# Nanobody design against a GIY-YIG domain protein

The binder covered a helix and a neighbouring strand on the surface of a GIY-YIG domain-containing protein from Chloroflexota, a patch that mixes hydrophobic side chains with histidines and glutamates. All structures and binding outcomes described here were computed by a model, not measured.

Target sequence: MPARGTYLLILRLDRDVVGLPVGKLGALDFPAGYYLYIGSAFGSGGLPARLAYHAKRRKTRRHWHIDYLREHGELEEAWIIACPVRLEHAWVSALSAAPDVQPVAPGFGASDSPCTSHLFFSPVRPSSHTLAETLFQGIEKVSDCITHLSIEVHTFHDRQLTPA

Starting nanobody, numbered sequentially along the chain: DVQLVESGGGLVQAGGSLRLSCAASGFTATNYWDYWGRQAPGKGREWVSGINDDGSEKYYADSVKGRFTISRDNAKNTLYLQMNNLKPEDTALYYCARMEFTGRIDLYWGQGTQVTVSS

Co-folded model of the target and the binder:
């Protein structure tokens, strides 16, 4: 069985993208900078299949809101936690409260709330240390993990996880 | 086996002081941050203070700035939190944590030590 869980994508836009049609959300503007997208992969292909899907810049069909934005940027990293507990909303809540990123495009990636966004923006690349603090705090609110948690970082440029 | 063990908690009157210790053992990574967090009854966890591996960078939550001091003694593998001018709202289970950066990001934490501040 492939690993299943929650992920965060770091996507860089080198220039503004104006009037981008994003499915039923309509035309949206995306300034240059860094975008954090939160998703989950609990289907049969799990995390490996979902990450391989996002790695493709161009797709025959767009299935998610992120697919419209993905082709305009460089996918730098995926942050992954393999866990049967669904952490997507916990991570969205944690990032929504974080001062160094802003939720953008209401309804983006959210099937259960039109006011919620699973997409976040920062004009500069977020610090990995600060991002990790935020994500782990979100996990702790919804998980009874006892003494250890691990987030795997996949670098699309590097194609391999650095060993521990 | 990695392990973090807190000590130094207890009951103290408002305005008083306590010093918490956290003994770390079994860790081999060289790029990490250590933290004190706390959890009050019926509330979520919050980070209180952090310090990097060589002590050159430190972080404090706004609610404790000027009252709490984080430090480390790498010869003893021990993390400290000096807590001064304690207030009843500082009552919580205090725990230490280590976040390691080795190509993945691992968070370990201890069982915690109780701090109770009476008025």
């Amino acid at each position: 069985m492939p690993a299943r869980g929650t992920y965060l994508l770091i996507l860089r836009l080198d220039r503004d993208v104006v009037g981008l049609p994003v499915g039923k959300l309509g035309a949206l503007d995306f300034p240059a900078g860094y975008y954090l997208y939160i998703g989950s992969a609990f289907g049969s292909g799990g995390l490996p299949a979902r990450l391989a899907y996002h790695a493709k810049r161009r797709k025959t069909r767009r299935h998610w809101h992120i697919d419209y934005l993905r082709e305009h940027g460089e996918l730098e990293e995926a942050w992954i936690i393999a866990c049967p507990v669904r952490l997507e909303h916990a991570w969205v809540s944690a990032l929504s409260a974080a001062p160094d990123v802003q939720p953008v495009a209401p309804g983006f990636g959210a099937s259960d709330s039109p006011c919620t966004s699973h997409l976040f923006f920062s004009p500069v690349r977020p610090s990995s240390h600060t991002l990790a603090e935020t994500l782990f705090q979100g996990i702790e609110k919804v998980s009874d993990c006892i003494t250890h948690l691990s987030i795997e970082v996949h670098t699309f440029h590097d194609r391999q996880l650095t060993p521990a | 086996d990695v392990q973090l063990v807190e000590s130094g908690g207890g009951l103290v009157q408002a305005g008083g002081s306590l010093r918490l210790s956290c003994a770390a053992s079994g860790f081999t990574a060289t790029n990490y941050w250590d933290y004190w967090g706390r959890q009050a009854p019926g509330k979520g966890r919050e980070w209180v203070s952090g310090i990097n591996d060589d002590g050159s960078e430190k972080y404090y939550a706004d609610s404790v700035k000027g009252r709490f001091t984080i430090s480390r003694d790498n010869a003893k593998n021990t993390l400290y939190l000096q807590m001064n001018n304690l207030k009843p709202e500082d009552t919580a289970l205090y725990y230490c944590a280590r976040m390691e950066f080795t190509g993945r990001i691992d968070l370990y934490w201890g069982q915690g030590t109780q701090v109770t501040v009476s008025s």

At the start, the binder's CDR3 loop paired with the target strand through backbone hydrogen bonds, while CDR1 met the helix. Each round changed the parent sequence, meaning the best design up to that point, and was judged against it.

## The helix face and the adjoining strand

Round 1 made M99T/T102Y in CDR3. Met99 had rested against Ala132, Glu133 and Phe136 of the target helix, while Thr102 had no lasting contact. With these changes, predicted binding came out far weaker than for the parent sequence. The model could not place the binder reliably. A short, polar threonine may have covered the helix poorly, although the new tyrosine could also have contributed.

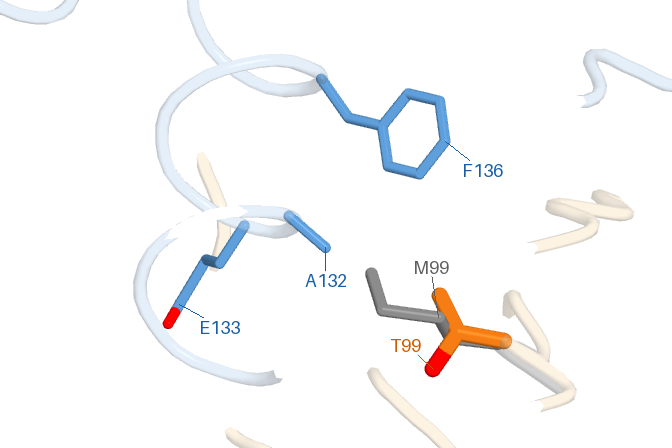
M99T beside target Ala132, Glu133 and Phe136, with the old side chain in gray, the new one in orange and target residues in blue. These views use one predicted model apiece and draw its polar contacts as dashes; a bond that most other predictions lack is treated as absent in the text.

Round 2, W33Q/F101H, replaced two aromatic residues, in CDR1 and CDR3 respectively, that lay against target His129. Checked in silico, the pair looked like a large downgrade. No dependable binding geometry emerged, possibly because smaller, more polar side chains gave the histidine ring less cover.

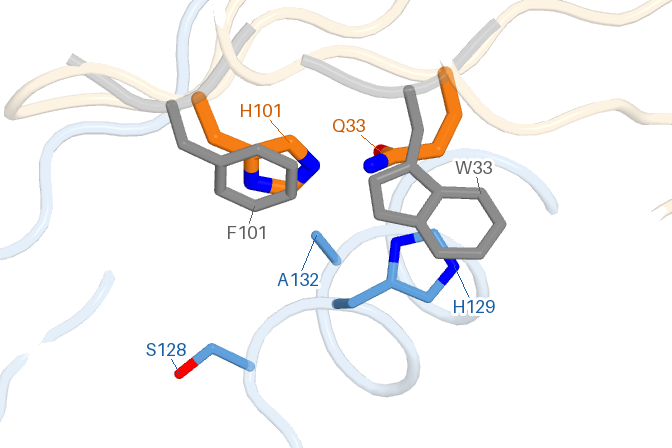
W33Q and F101H near target Ser128, His129 and Ala132.

Round 3 introduced Y35S/T102S. Tyr35 in CDR1 had hydrogen-bonded to target His129 and Glu133, whereas Thr102 had no regular partner. The variant was predicted to bind far less avidly than the parent sequence. Neither serine engaged the target, though binder Asn31 and Trp47 gained hydrogen bonds to His129 and Glu133, respectively. Ser35 was probably too short to reach the helix.

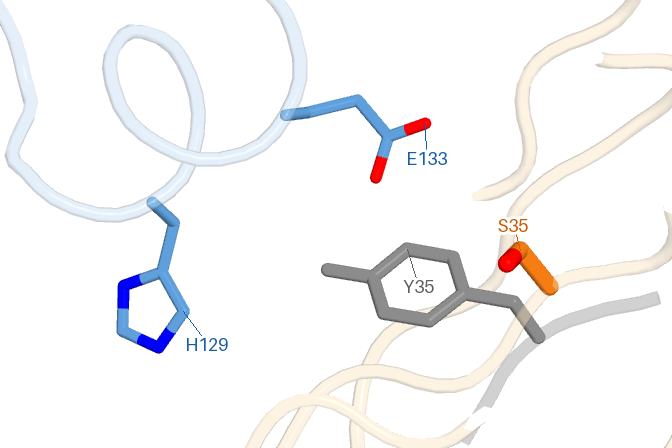
Y35S with target His129 and Glu133.

Round 4, N31D/D106E, changed a CDR1 asparagine with no persistent contact and a CDR3 aspartate that hydrogen-bonded to His148 and Ser150 on the target strand. Computed binding came out much weaker than for the parent sequence. The complex was too uncertain to show whether the added charge or the longer side chain was responsible.

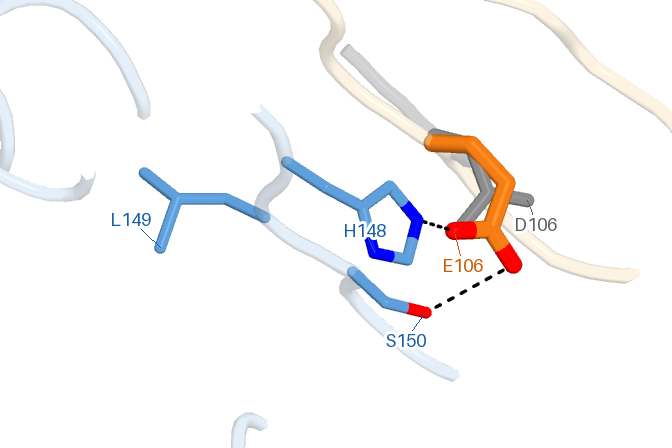
D106E beside target His148, Leu149 and Ser150.

## CDR1 and the CDR3 strand

Round 5, W33L/Y35A, removed both the tryptophan lying on target His129 and the tyrosine bonded to His129 and Glu133. In silico, this looked like a severe downgrade. The binder had no well-defined placement, plausibly because leucine and alanine supplied neither the aromatic surface nor the hydroxyl group of the original pair.

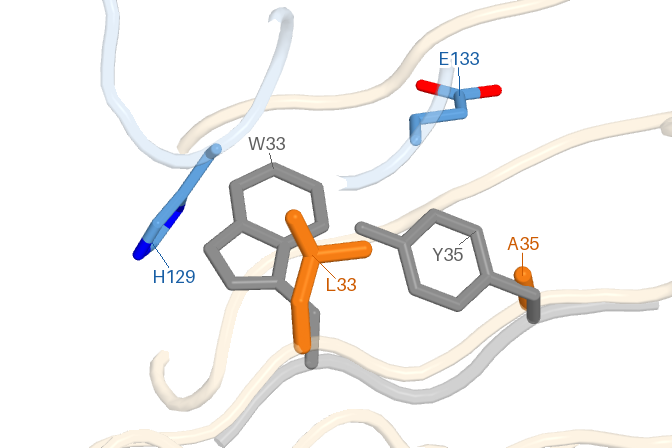
W33L and Y35A with target His129 and Glu133.

Round 6 made W33L/G103N, replacing the same tryptophan on His129 and a CDR3 glycine that grazed target Val153. The variant was expected to bind much less avidly than the parent sequence. Leu33 lay against target His129 and Glu133, and Asn103 still only brushed Val153, but binder Tyr35 lost its hydrogen bonds and packing. Trp33 may therefore have helped to position Tyr35.

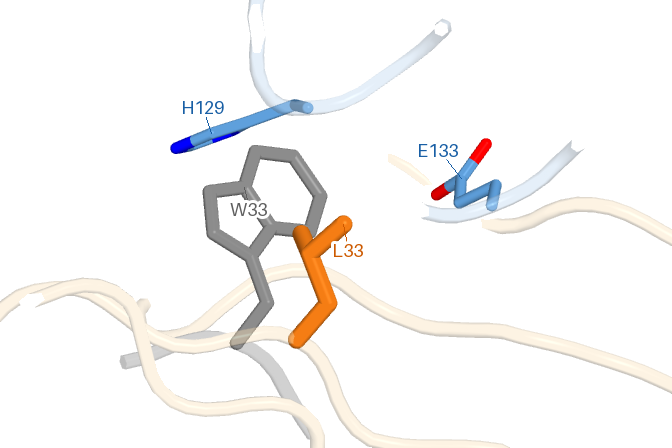
W33L next to target His129 and Glu133.

Round 7, W33H/D106S, altered the binder's packing against target His129 and its hydrogen bonding to His148 and Ser150. With this pair, modelled binding came out weaker than for the parent sequence. His33 kept the packing and added a hydrogen bond to His129, and binder Arg104 formed a salt bridge with target Glu152. Ser106 held only Ser150, so losing His148 may have outweighed those gains.

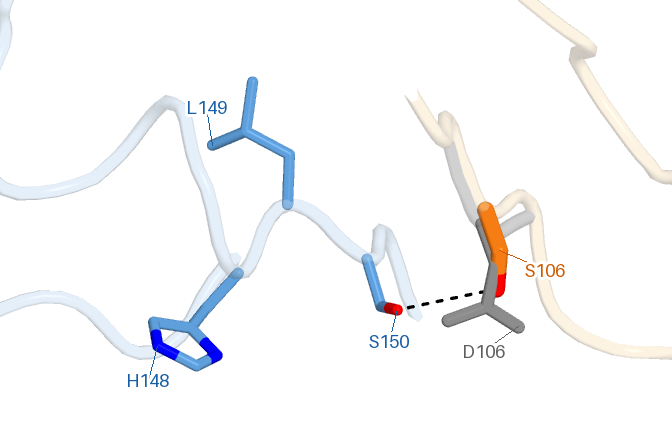
D106S with target His148, Leu149 and Ser150.

Round 8 made T102S/L107V. Thr102 made no consistent contact, while Leu107 in CDR3 touched target Phe136 and paired with the backbone of Leu149. On computation, the variant looked like a large downgrade. Val107 retained both interactions and Ser102 remained free, but binder Tyr35 left target His129 and Glu133 for Glu140. This suggested that the binder had shifted along the helix.

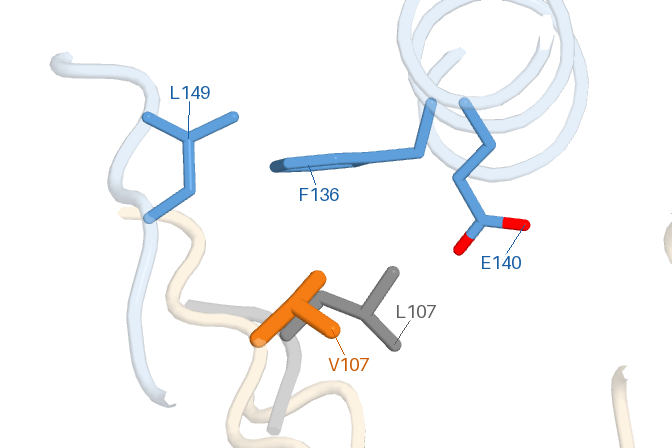
L107V among target Phe136, Glu140 and Leu149.

Round 9, Y35V/D106E, changed the tyrosine bonded to target His129 and Glu133 and the aspartate bonded to His148 and Ser150. The variant was predicted to bind less avidly than the parent sequence. Glu106 preserved the aspartate's hydrogen bonds, whereas Val35 scarcely reached Glu133. Losing the tyrosine seemed the likelier cost, perhaps softened by binder Tyr59, which moved onto His129 and Glu133.

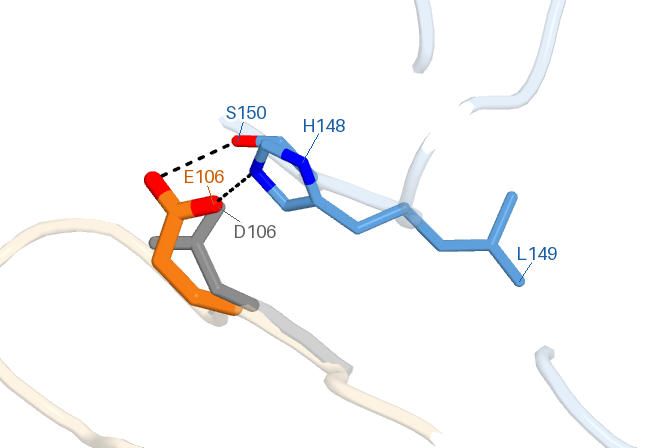
D106E alongside target His148, Leu149 and Ser150.

## The outer loops and CDR3

Round 10 introduced A29S/N52S, at CDR1 and CDR2 positions that had no sustained contact with the target. With these changes, predicted binding came out stronger than for the parent sequence, and both were carried forward. Neither serine engaged the target. Elsewhere, framework Trp47 settled against target Phe136, framework Trp109 bonded to Glu140, and binder Met99 exchanged Glu133 for His129. The benefit was presumably indirect, and the contacts did not reveal its origin.

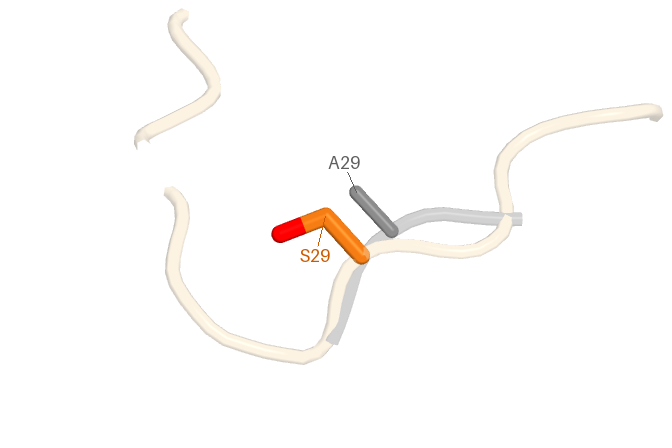
A29S, with no target residue near enough to be drawn.

Round 11, G103L/D106Y, replaced the glycine that skimmed target Val153 and Ala164 and the aspartate bonded to His148 and Ser150. Checked in silico, it looked like a major downgrade from the new parent sequence. The model found no convincing arrangement of the complex. Two bulky side chains may have hindered the pairing of CDR3 with the target strand.

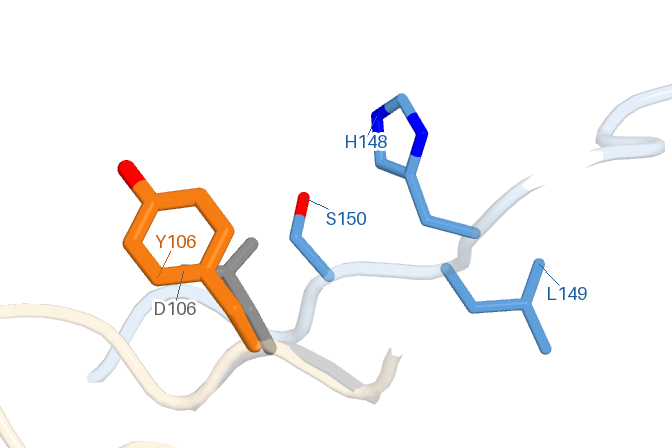
D106Y near target His148, Leu149 and Ser150.

Round 12 made W33H/L107Y, at residues that had rested on target His129 and Phe136, respectively. The variant was expected to bind far less avidly than the parent sequence. Both replacements kept those contacts, and the backbone bond to target Leu149 survived. However, binder Tyr35 lost its hydrogen bond to His129 and Met99 its packing there, suggesting that the altered side-chain sizes disturbed the fit on the helix.

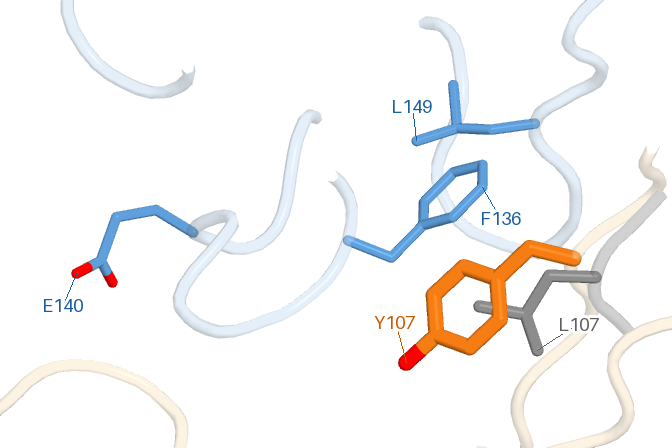
L107Y with target Phe136, Glu140 and Leu149.

Round 13, F101Y/G103E, changed the phenylalanine against target His129 and the glycine lightly touching Val153 and Ala164. Computed binding came out stronger than for the parent sequence, and both changes were retained. Tyr101 kept the aromatic packing and added a hydrogen bond to His129, while Glu103 formed a backbone hydrogen bond with Val153. Either the added hydroxyl or the extended strand pairing could have accounted for the gain.

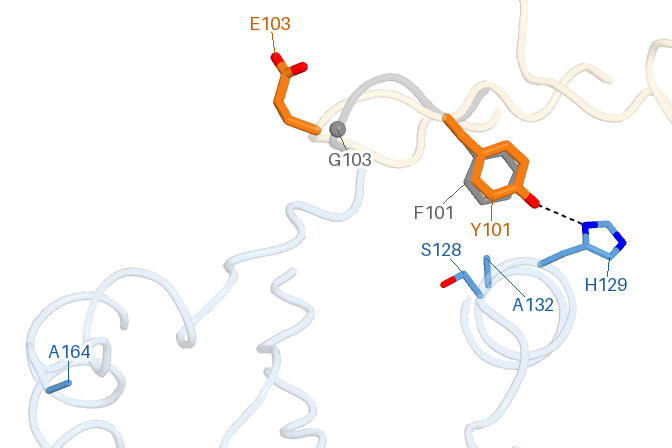
F101Y and G103E with target Ser128, His129, Ala132 and Ala164.

## CDR3 between helix and strand

Round 14 made M99E/Y108S. Met99 had covered target Ala132, Glu133 and Phe136, and Tyr108 had leaned on His148. In silico, the pair looked like a large downgrade. No trustworthy placement was obtained. A carboxylate would probably be unfavorable beside acidic Glu133 and nonpolar Phe136, and serine offered little surface to His148.

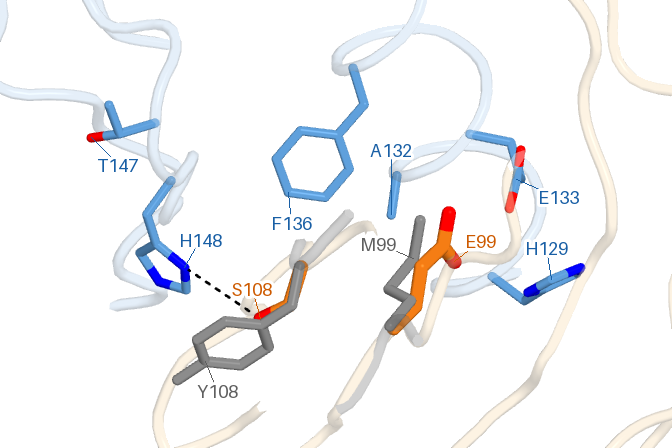
M99E and Y108S with target residues including Ala132, Glu133, Phe136 and His148.

Round 15, W33S/D106T, replaced the tryptophan on target His129 and the aspartate bonded to His148 and Ser150. The variant was predicted to bind much less avidly than the parent sequence. Ser33 hydrogen-bonded to His129, but neither it nor binder Tyr35 packed there. Thr106 bonded to Ser150 and merely touched His148. Small hydroxyl side chains appeared to be poor substitutes for a broad ring and a carboxylate.

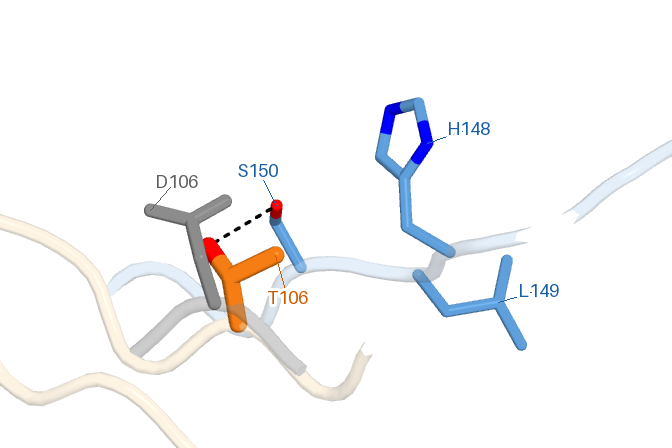
D106T beside target His148, Leu149 and Ser150.

Round 16 made M99L/Y108F, changing the methionine on target Ala132, Glu133 and Phe136 and the tyrosine on His148. Modelled binding came out far weaker than for the parent sequence. Leu99 reached only Phe136, Phe108 had no stable contact, and binder Trp109 lost its backbone bond to target Thr147. Although both changes were conservative, the fit may have depended on methionine's flexible reach, tyrosine's hydroxyl, or both.

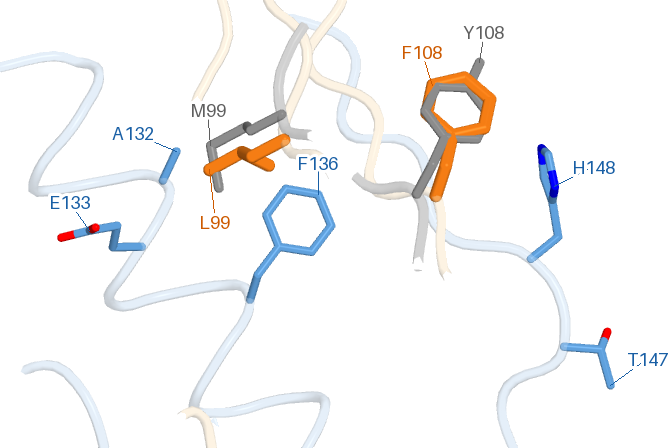
M99L and Y108F with target Ala132, Glu133, Phe136, Thr147 and His148.

Round 17 introduced D53Q/I105W. Asp53 in CDR2 had no regular contact, while Ile105 sat among target Trp79, Ala132, Phe136 and Val153 and paired with the backbone of Ile151. Checked in silico, this looked like an upgrade, and both changes were kept. Trp105 gave up Val153 but held the other contacts, reached Ser128 and His129, and hydrogen-bonded to Ser128. Binder Tyr101 moved onto Val153 and lost its bond to His129. The larger indole probably filled the space between helix and strand more fully, though an indirect contribution from Gln53, which stayed off the target, could not be excluded.

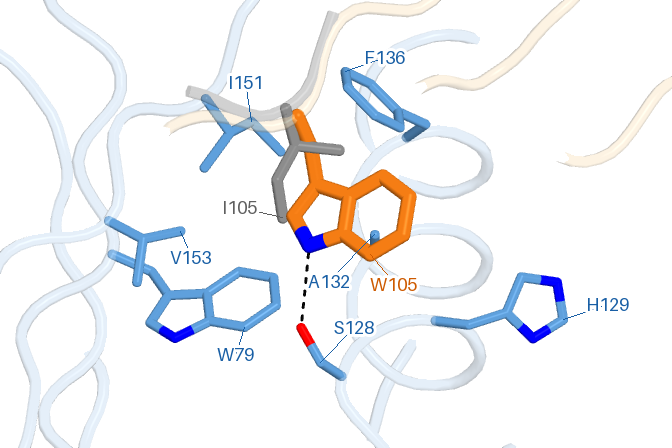
I105W among target Trp79, Ser128, His129, Ala132, Phe136, Ile151 and Val153.

Round 18, R104N/D106E, changed two CDR3 residues that hydrogen-bonded to target Ser150, with Asp106 also bonding to His148. The variant was predicted to bind about as well as the parent sequence and was not adopted. Asn104 lay against target Glu152, and Glu106 maintained the bonds to His148 and Ser150. Keeping the carboxylate may have been sufficient in this setting.

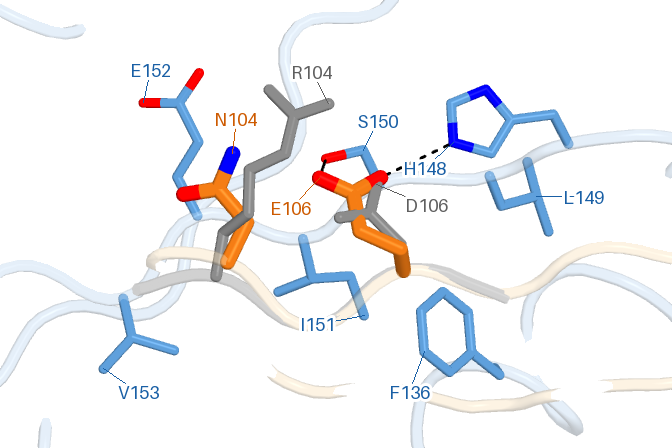
R104N and D106E with target residues including His148, Ser150 and Glu152.

## The whole interface

The best design carried A29S/N52S/D53Q/F101Y/G103E/I105W. It was predicted to bind far more strongly than the starting nanobody, with a confidently modelled interface.

Final sequence: DVQLVESGGGLVQAGGSLRLSCAASGFTSTNYWDYWGRQAPGKGREWVSGISQDGSEKYYADSVKGRFTISRDNAKNTLYLQMNNLKPEDTALYYCARMEYTERWDLYWGQGTQVTVSS

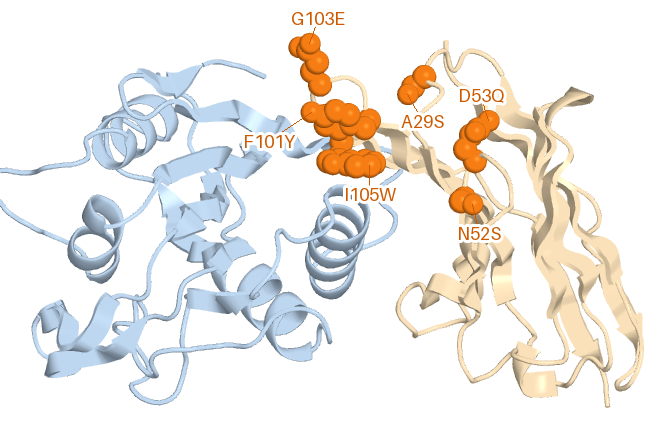
The final complex, with the target in pale blue, the binder in pale orange and side chains that differ from the start as orange spheres.

The predictions favored a binder that paired its backbone with the target strand and covered the helix with large side chains. Binder Trp105, Leu107 and Trp109 bonded to the backbones of target Ile151, Leu149 and Thr147. Around target Phe136, the preferred binder residues were a flexible methionine at 99, tryptophan at 105 and leucine at 107. Trp33 supplied a ring against target His129, and Tyr35 a hydroxyl reaching His129 and Glu133. An acidic residue at 106 suited target His148 and Ser150, with Tyr108 alongside, while framework Arg45, Trp47 and Trp109 engaged target Glu140. Tyr101 and Glu103 were favored as a pair, as were Ser29 and Ser52 outside the contact surface.

The predictions disfavored variants that shrank the binder's aromatics at 33 or 35, replaced Met99, Leu107 or Tyr108, or removed the carboxylate at 106. Variants altering Thr102 also fared poorly, despite its lack of contacts. Because changes came in pairs, these preferences remained inferences about individual positions. New hydrogen bonds often failed to compensate for lost contacts, and the favored designs added interactions while keeping the strand pairing and the Tyr35 hydrogen bonds intact.